The starting design was a 124-residue nanobody modelled against an ABM domain-containing protein from Mycobacteriaceae.

Target sequence: MRRAAVVQYHTSADSAGHNRNLIEEVLIELAARDPGGLDYQVFQFEDGTGFLHLAVFDGTADPFADCAADREFHRELEQRLATPPIISRAMLIGAYFGRNR

Starting nanobody: EVQLVESGGGLVQPGGSLRLSCAASGFTFTKYSYIGWVRRAPGKGEELVARIYLYNNDTSYADSVKGRFTISADISKNTAYLQMNSLRVEDTAVYYCAKLWLIPITDEYRATYWGQGTLVTVSS

Predicted complex (target, then binder):
Amino acid sequence: MRRAAVVQYHTSADSAGHNRNLIEEVLIELAARDPGGLDYQVFQFEDGTGFLHLAVFDGTADPFADCAADREFHRELEQRLATPPIISRAMLIGAYFGRNR
Amino acid sequence: EVQLVESGGGLVQPGGSLRLSCAASGFTFTKYSYIGWVRRAPGKGEELVARIYLYNNDTSYADSVKGRFTISADISKNTAYLQMNSLRVEDTAVYYCAKLWLIPITDEYRATYWGQGTLVTVSS
Repeated sequence: MRRAAVVQYHTSADSAGHNRNLIEEVLIELAARDPGGLDYQVFQFEDGTGFLHLAVFDGTADPFADCAADREFHRELEQRLATPPIISRAMLIGAYFGRNR
Repeated sequence: EVQLVESGGGLVQPGGSLRLSCAASGFTFTKYSYIGWVRRAPGKGEELVARIYLYNNDTSYADSVKGRFTISADISKNTAYLQMNSLRVEDTAVYYCAKLWLIPITDEYRATYWGQGTLVTVSS
């Protein structure tokens, strides 16, 4: 089974847009570098300030290690937070990716 | 400009004590900050010797320094500290203050900001 990390938090309202932009830069860099070994999804909750990061890993290497945008995301994350991050470790037990249309 | 400036290093005899300070400027430590002290000795890689999570003042220490070193922080002064007691020759290293984040899957820490370091030499 593949290992997973789930990180949940809320930002301040004033920081939510910037937080989303920083996450988008991480996703752009990951797509360009294509390091492999990672399925990564990030959700913004309907309240506009809640975020959930879901990362599923294939191995022991950290695919974010050489990701400059990930370093930028974390650089001042504590300045954007309104709640402490909740980190949960899990195992992927299954997935279904159905097509629409 | 973001800076972490360490001070308090020097030459000390075995069994002695030093207190290191780390003053932050250009950003503010918050209750969500992780702060650590990392040392680099000749012929060794980096070692995270102490770290504190300011939300709940949770601390951890490397086995090599447990019971001898104490990390603390004062948010109102934007400063972190490392009290080093019962110093040994093997504690000789450059000590760096770092602002950290926790890597969720590995449970390891990485630095977002580093200081320039302060040298601690433990020698007779």

Residues are numbered sequentially along each chain, not by an antibody scheme. All structures and outcomes here are computed predictions, unverified by experiment.

The nanobody's three binding loops (CDRs) gathered around a target helix and the loop after it. Its Thr30, Tyr32, Ser33 and Lys99 converged on target Glu78, while Tyr55 of CDR2 rested on target Pro84. CDR3 reached across to the target's strands, where its Pro104 met Val7 and its Ile105 met Arg3 and Phe57.

## Round 1: T30N+I103F

T30N+I103F boosted predicted affinity, and the result became the working design. In CDR1, Asn30 kept threonine's contact with target Glu78 and added hydrogen bonds to that residue's backbone and to Gln79. In CDR3, Ile103 had only grazed target Asp62, whereas Phe103 settled into a largely hydrophobic target pocket of Val7, Tyr9, Phe73, His74, Leu77, Pro85 and Ile87. Either change could have supplied the gain.

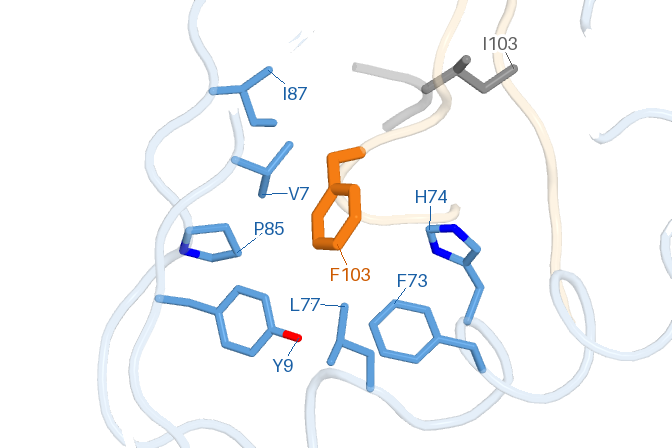
I103F, with the old binder laid onto the new pose: old side chain gray, new one orange, and target residues, including Val7, Phe73 and Leu77, blue. Dashes in these pictures mark polar contacts in a single prediction; the text follows the consensus of the predictions, so the two can differ.

## Round 2: Y32F+I105F

Against the working design, Y32F+I105F raised modelled affinity, and both changes were carried forward. Phe32 gave up tyrosine's hydrogen bond to the target's Ala82 backbone but still covered Glu78 and Leu81 through Pro84. Phe105 retained isoleucine's contacts with target Ala55, Phe57 and Phe64 and added Ala5 and Tyr40, plausibly filling this nonpolar surface better.

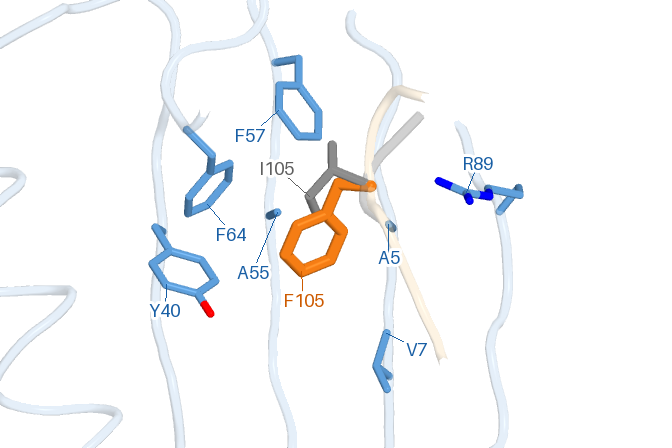
I105F among target Ala5, Tyr40, Ala55, Phe57 and Phe64.

## Round 3: F32L

Taken on its own, F32L was predicted to disfavor binding. Leucine reached only target Leu81 and Pro84, losing Glu78, Ala82 and Thr83. Hydrophobicity alone apparently could not replace a broad ring.

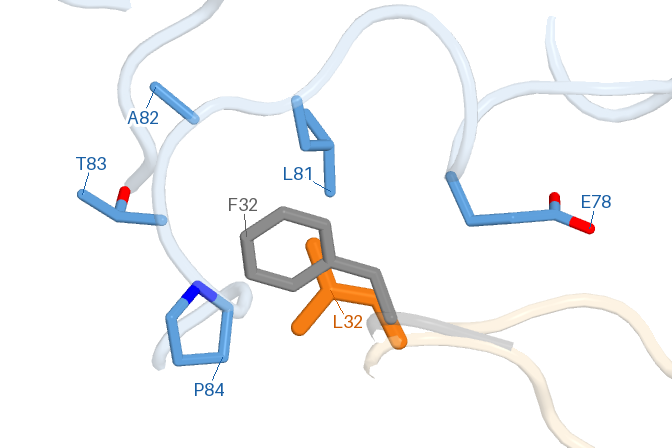
F32L beside target Glu78 and Leu81 through Pro84.

## Round 4: F103Q

Introducing F103Q left predicted binding about steady. Glutamine abandoned the pocket contacts and hydrogen-bonded to target Asp70, while binder Pro104 picked up target Val7 and Ile87. These gains may have offset the loss. The working design kept Phe103.

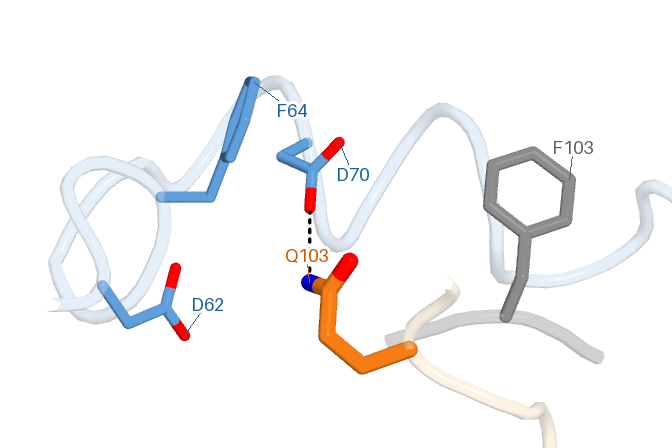
F103Q near target Asp62, Phe64 and Asp70, with the old binder laid onto the new pose.

## Round 5: F32I

The model suggested that F32I left affinity far lower than before. Isoleucine lost target Ala82 and Thr83, and binder Lys99 lost its hydrogen bond to the target's Arg75 backbone. A side chain branching close to the backbone may have fitted poorly where the flat ring had lain.

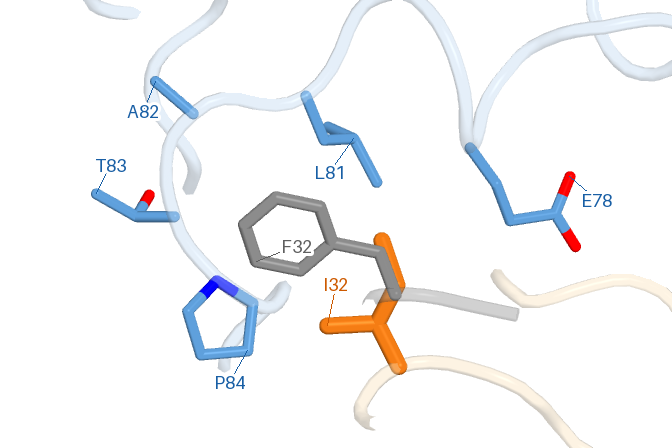
F32I beside target Glu78 and Leu81 through Pro84.

## Round 6: N30D

N30D compromised predicted affinity. Aspartate still touched target Glu78 but lost both of asparagine's hydrogen bonds, and binder Thr28 lost its bond to target Gln79. The likely reason is that aspartate lacks the amide's hydrogen-bond donor and puts negative charge beside a glutamate.

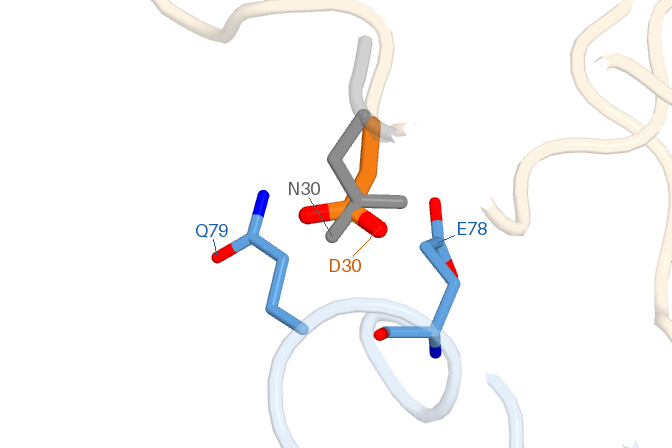
N30D beside target Glu78 and Gln79.

## Round 7: W101R+T106G

Relative to the working design, W101R+T106G sharply lowered computed affinity. In CDR3, Trp101 had lain against target Arg71 and His74; arginine kept His74, reached Phe64 and formed a salt bridge with Asp70. Gly106 lost threonine's packing against target Phe57 and Asp62 and its hydrogen bond to the latter, and may have loosened the loop. The new salt bridge did not rescue the pair.

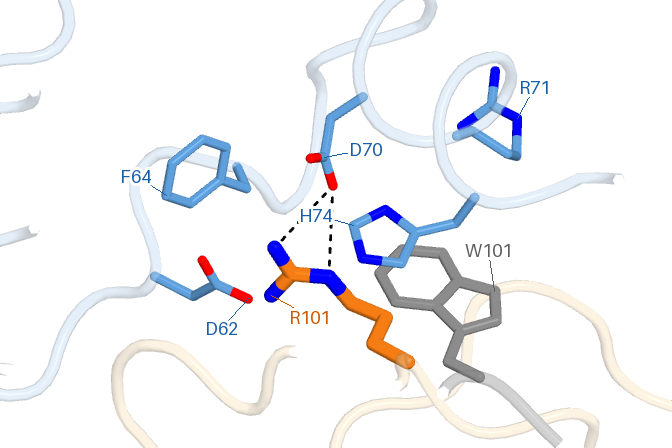
W101R near target Phe64, Asp70, Arg71 and His74.

## Round 8: F103Y

By itself, F103Y appeared to disfavor binding in the model. Tyrosine left the pocket for target Asp62 and Phe64, hydrogen-bonding to Asp62, perhaps because its hydroxyl was costly to bury. Glutamine had also left without a clear penalty, so leaving the pocket cannot be the whole explanation.

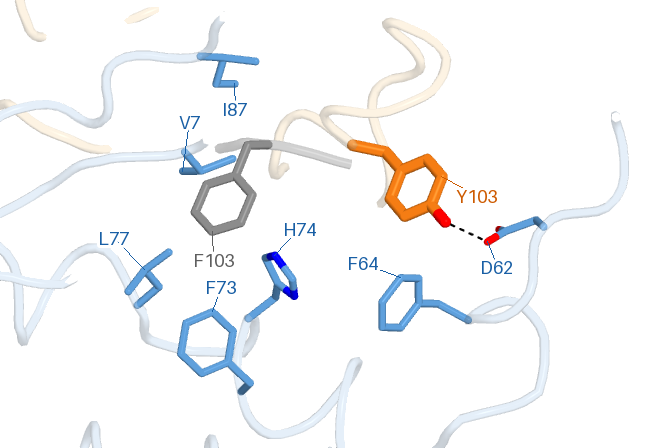
F103Y with target Asp62, Phe64, Phe73 and Leu77.

## Round 9: L102M

Introducing L102M gave looser predicted binding. In CDR3, methionine kept leucine's contacts with target Leu77, Glu78 and Pro85 and added Leu81. The contacts do not explain the decline, though ordering a more flexible side chain may carry a cost.

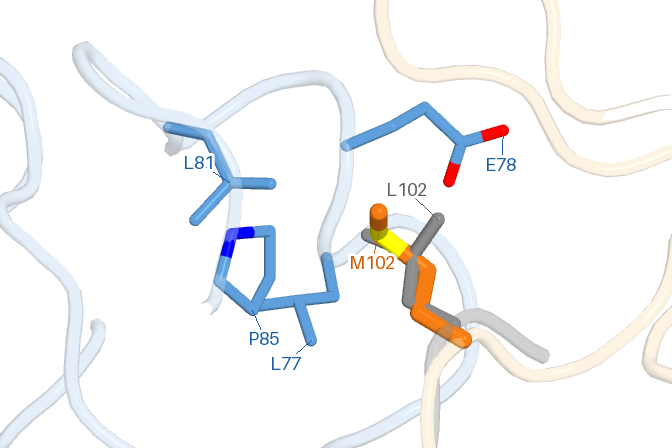
L102M among target Leu77, Glu78, Leu81 and Pro85.

## Round 10: F32H+R110L

The model put affinity far lower after F32H+R110L. The pair replaced the ring covering target Leu81 through Pro84 with a smaller, more polar one and removed the CDR3 charge that had paired with target Asp62. No reliable pose emerged, so the new contacts were unknown.

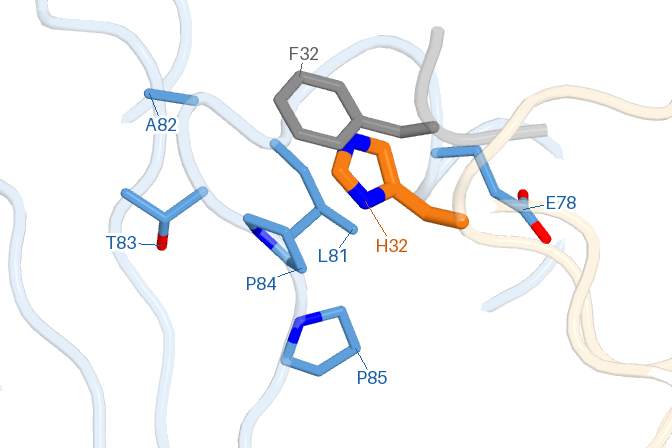
F32H with target Glu78 and Leu81 through Pro85.

## Round 11: L102M+F105W

L102M+F105W reduced predicted affinity. Met102 again added target Leu81, while Trp105 kept phenylalanine's contacts and gained target His53 and a hydrogen bond to Asp70. Binder Tyr53 slipped off target Pro84. Since L102M alone had been unfavorable, tryptophan was not necessarily at fault.

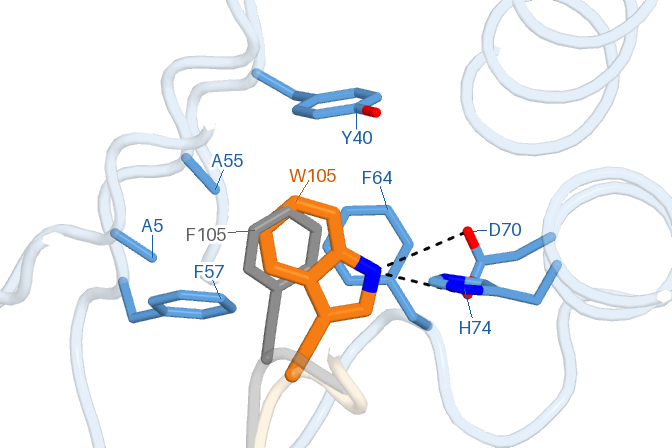
F105W among target Tyr40, Phe57, Phe64 and Asp70.

## Round 12: T28S

T28S kept computed affinity near that of the working design and was not adopted. This CDR1 position hydrogen-bonded to target Gln79 through its backbone both before and after, which probably made threonine's methyl group dispensable.

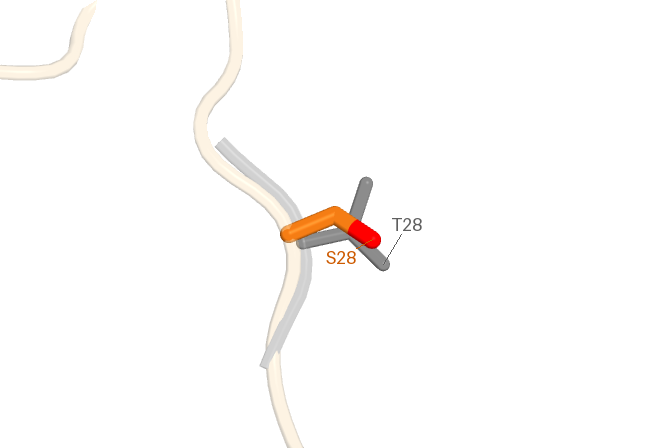
T28S, with no target residue close enough to draw.

## Round 13: Y55R

Taken alone, Y55R was predicted to disfavor binding strongly. Arginine still touched target Pro84, but neighboring binder Tyr53 no longer did. Aromatic rings stack well against proline, and a flexible, charged chain may have disturbed that arrangement, although the small shift in contacts hardly explains so large a drop.

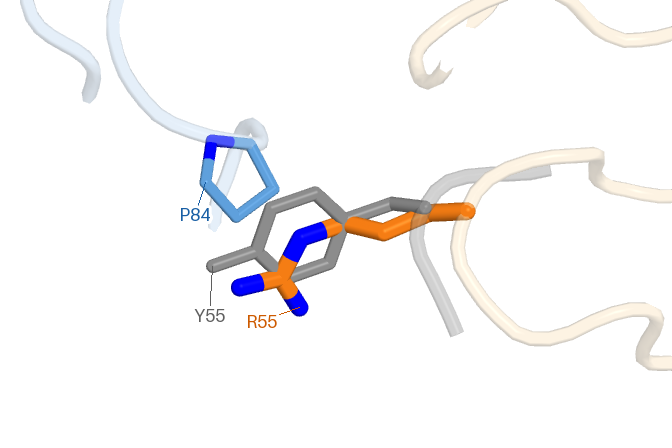
Y55R beside target Pro84.

## Round 14: R110K+Y113Q

With R110K+Y113Q introduced, modelled binding held roughly steady, and neither change was kept. Lysine preserved the salt bridge to target Asp62. Gln113, in CDR3, lost tyrosine's hydrogen bonds to target Arg75 and Glu76. Those bonds either mattered little or were offset, perhaps by binder Trp101 newly touching target Asp70.

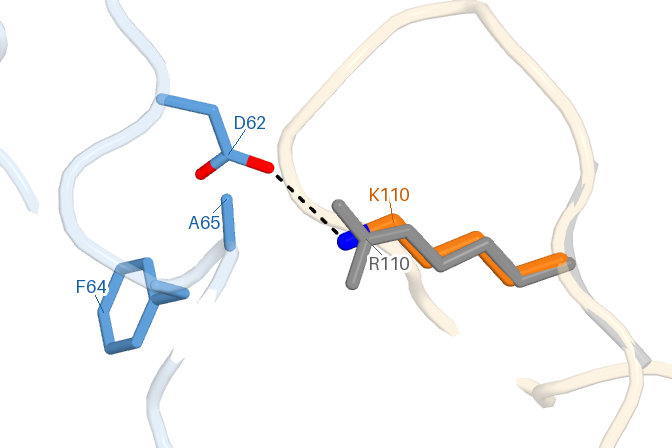
R110K near target Asp62, Phe64 and Ala65.

## Round 15: F103I+T106G

The model suggested that F103I+T106G left affinity lower. Ile103 stayed in the pocket and made a backbone hydrogen bond to target His74, but no longer packed against Phe73, His74 or Ile87. Gly106 lost threonine's hold on target Phe57 and Asp62. Either loss could have contributed.

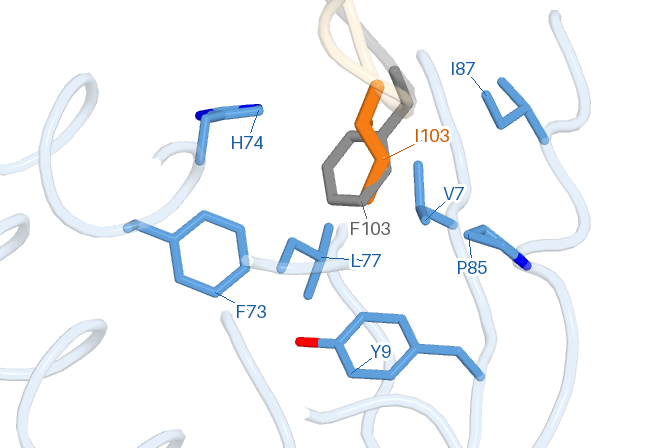
F103I among target Val7, Phe73, His74 and Ile87.

## Round 16: F32M+F103I

F32M+F103I severely compromised predicted affinity. Met32 lost target Ala82, Ile103 again covered less of the pocket, and binder Leu102 lost target Pro85. Removing both rings probably weakened the packing on two adjoining patches.

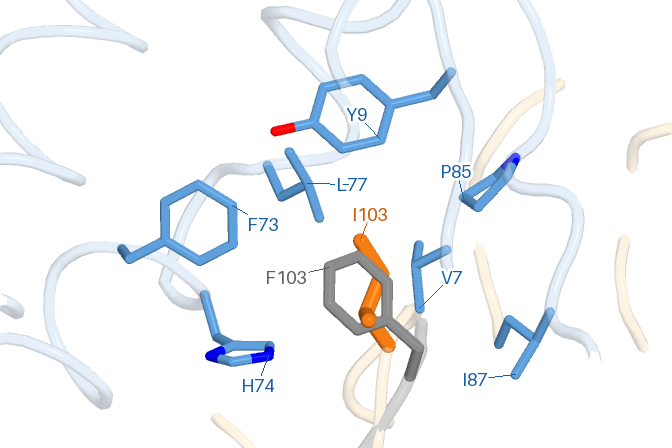
F103I among target Tyr9, Phe73, Leu77 and Pro85.

## Round 17: P104S

With the working design as the baseline, P104S raised predicted affinity and was carried forward. Serine kept proline's backbone hydrogen bond to target Arg89, while binder Phe103 lost target Tyr9. These contacts do not explain the gain; release from proline's rigid ring may have let CDR3 settle more comfortably.

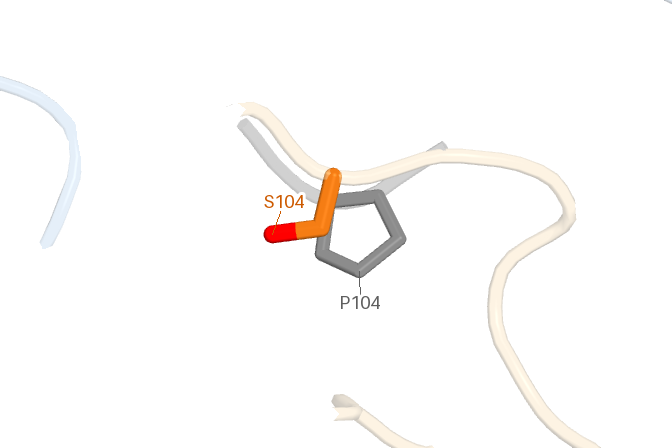
P104S, with no target residue close enough to draw.

## Round 18: Y55W+W101L

Taken together, Y55W+W101L appeared to disfavor modelled binding. Trp55 rested on target Pro84 as tyrosine had, while the smaller Leu101 kept target His74 but lost Arg71. Gains elsewhere, including a salt bridge from binder Arg110 to target Asp70, evidently did not compensate, and neither change could be singled out.

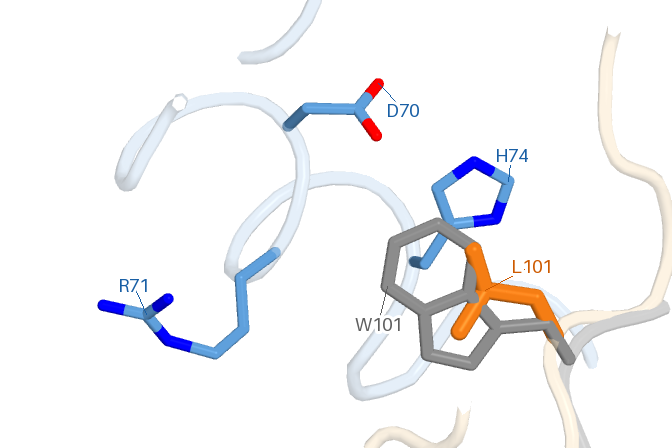
W101L near target Asp70, Arg71 and His74.

## Round 19: F32V

Introducing F32V loosened predicted binding. Valine touched only target Glu78 and Pro84, and seemed too small to cover Leu81, Ala82 and Thr83 as phenylalanine had.

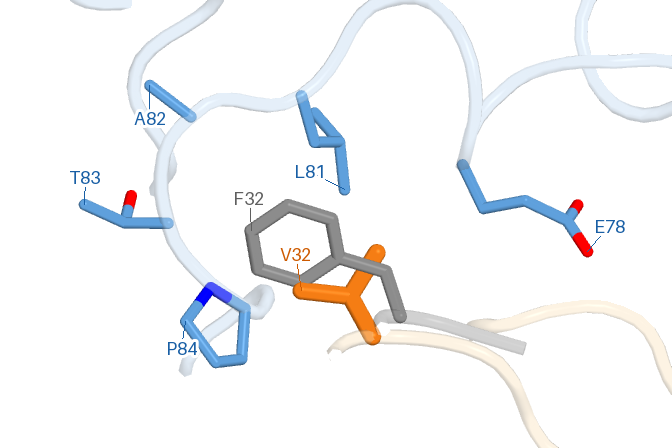
F32V beside target Glu78 and Leu81 through Pro84.

## What the predictions favor

The best design was the working design from round 17, carrying T30N+Y32F+I103F+P104S+I105F. It was predicted to bind far better than the start, with a confidently modelled interface.

Final nanobody: EVQLVESGGGLVQPGGSLRLSCAASGFTFNKFSYIGWVRRAPGKGEELVARIYLYNNDTSYADSVKGRFTISADISKNTAYLQMNSLRVEDTAVYYCAKLWLFSFTDEYRATYWGQGTLVTVSS

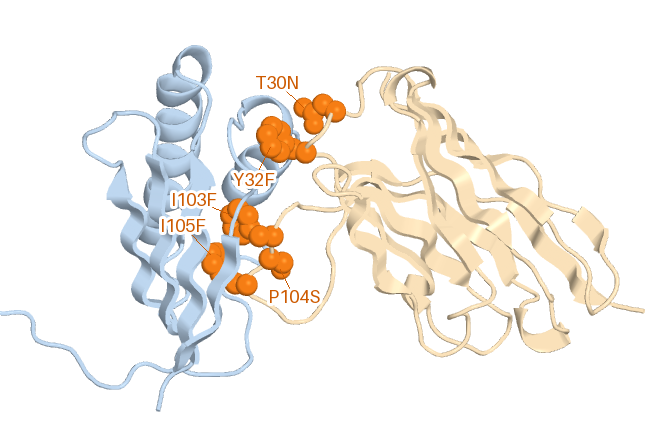
The final complex, with the target pale blue, the binder pale orange and side chains that differ from the start as orange spheres.

Along the target's Glu78 to Pro85 stretch, the predictions favor a binder with phenylalanine at 32, a neutral hydrogen-bonding amide at 30, tyrosine at 55 and leucine at 102, with its Ser33 and Lys99 as polar partners for target Glu78. Toward the target's strands, they favor serine over proline at binder position 104, flanked by phenylalanines at 103 and 105, though each ring arrived alongside another change and glutamine did about as well at 103. The binder's Trp101 and Thr106 seem worth keeping, on evidence from paired changes only, while positions 28, 110 and 113 showed some tolerance.

The predictions argue against aliphatic side chains at binder position 32, aspartate at 30, arginine at 55, methionine at 102 and tyrosine at 103. Overall, they favor close-fitting rings on this target's nonpolar patches and hydrogen-bond donors around its Glu78.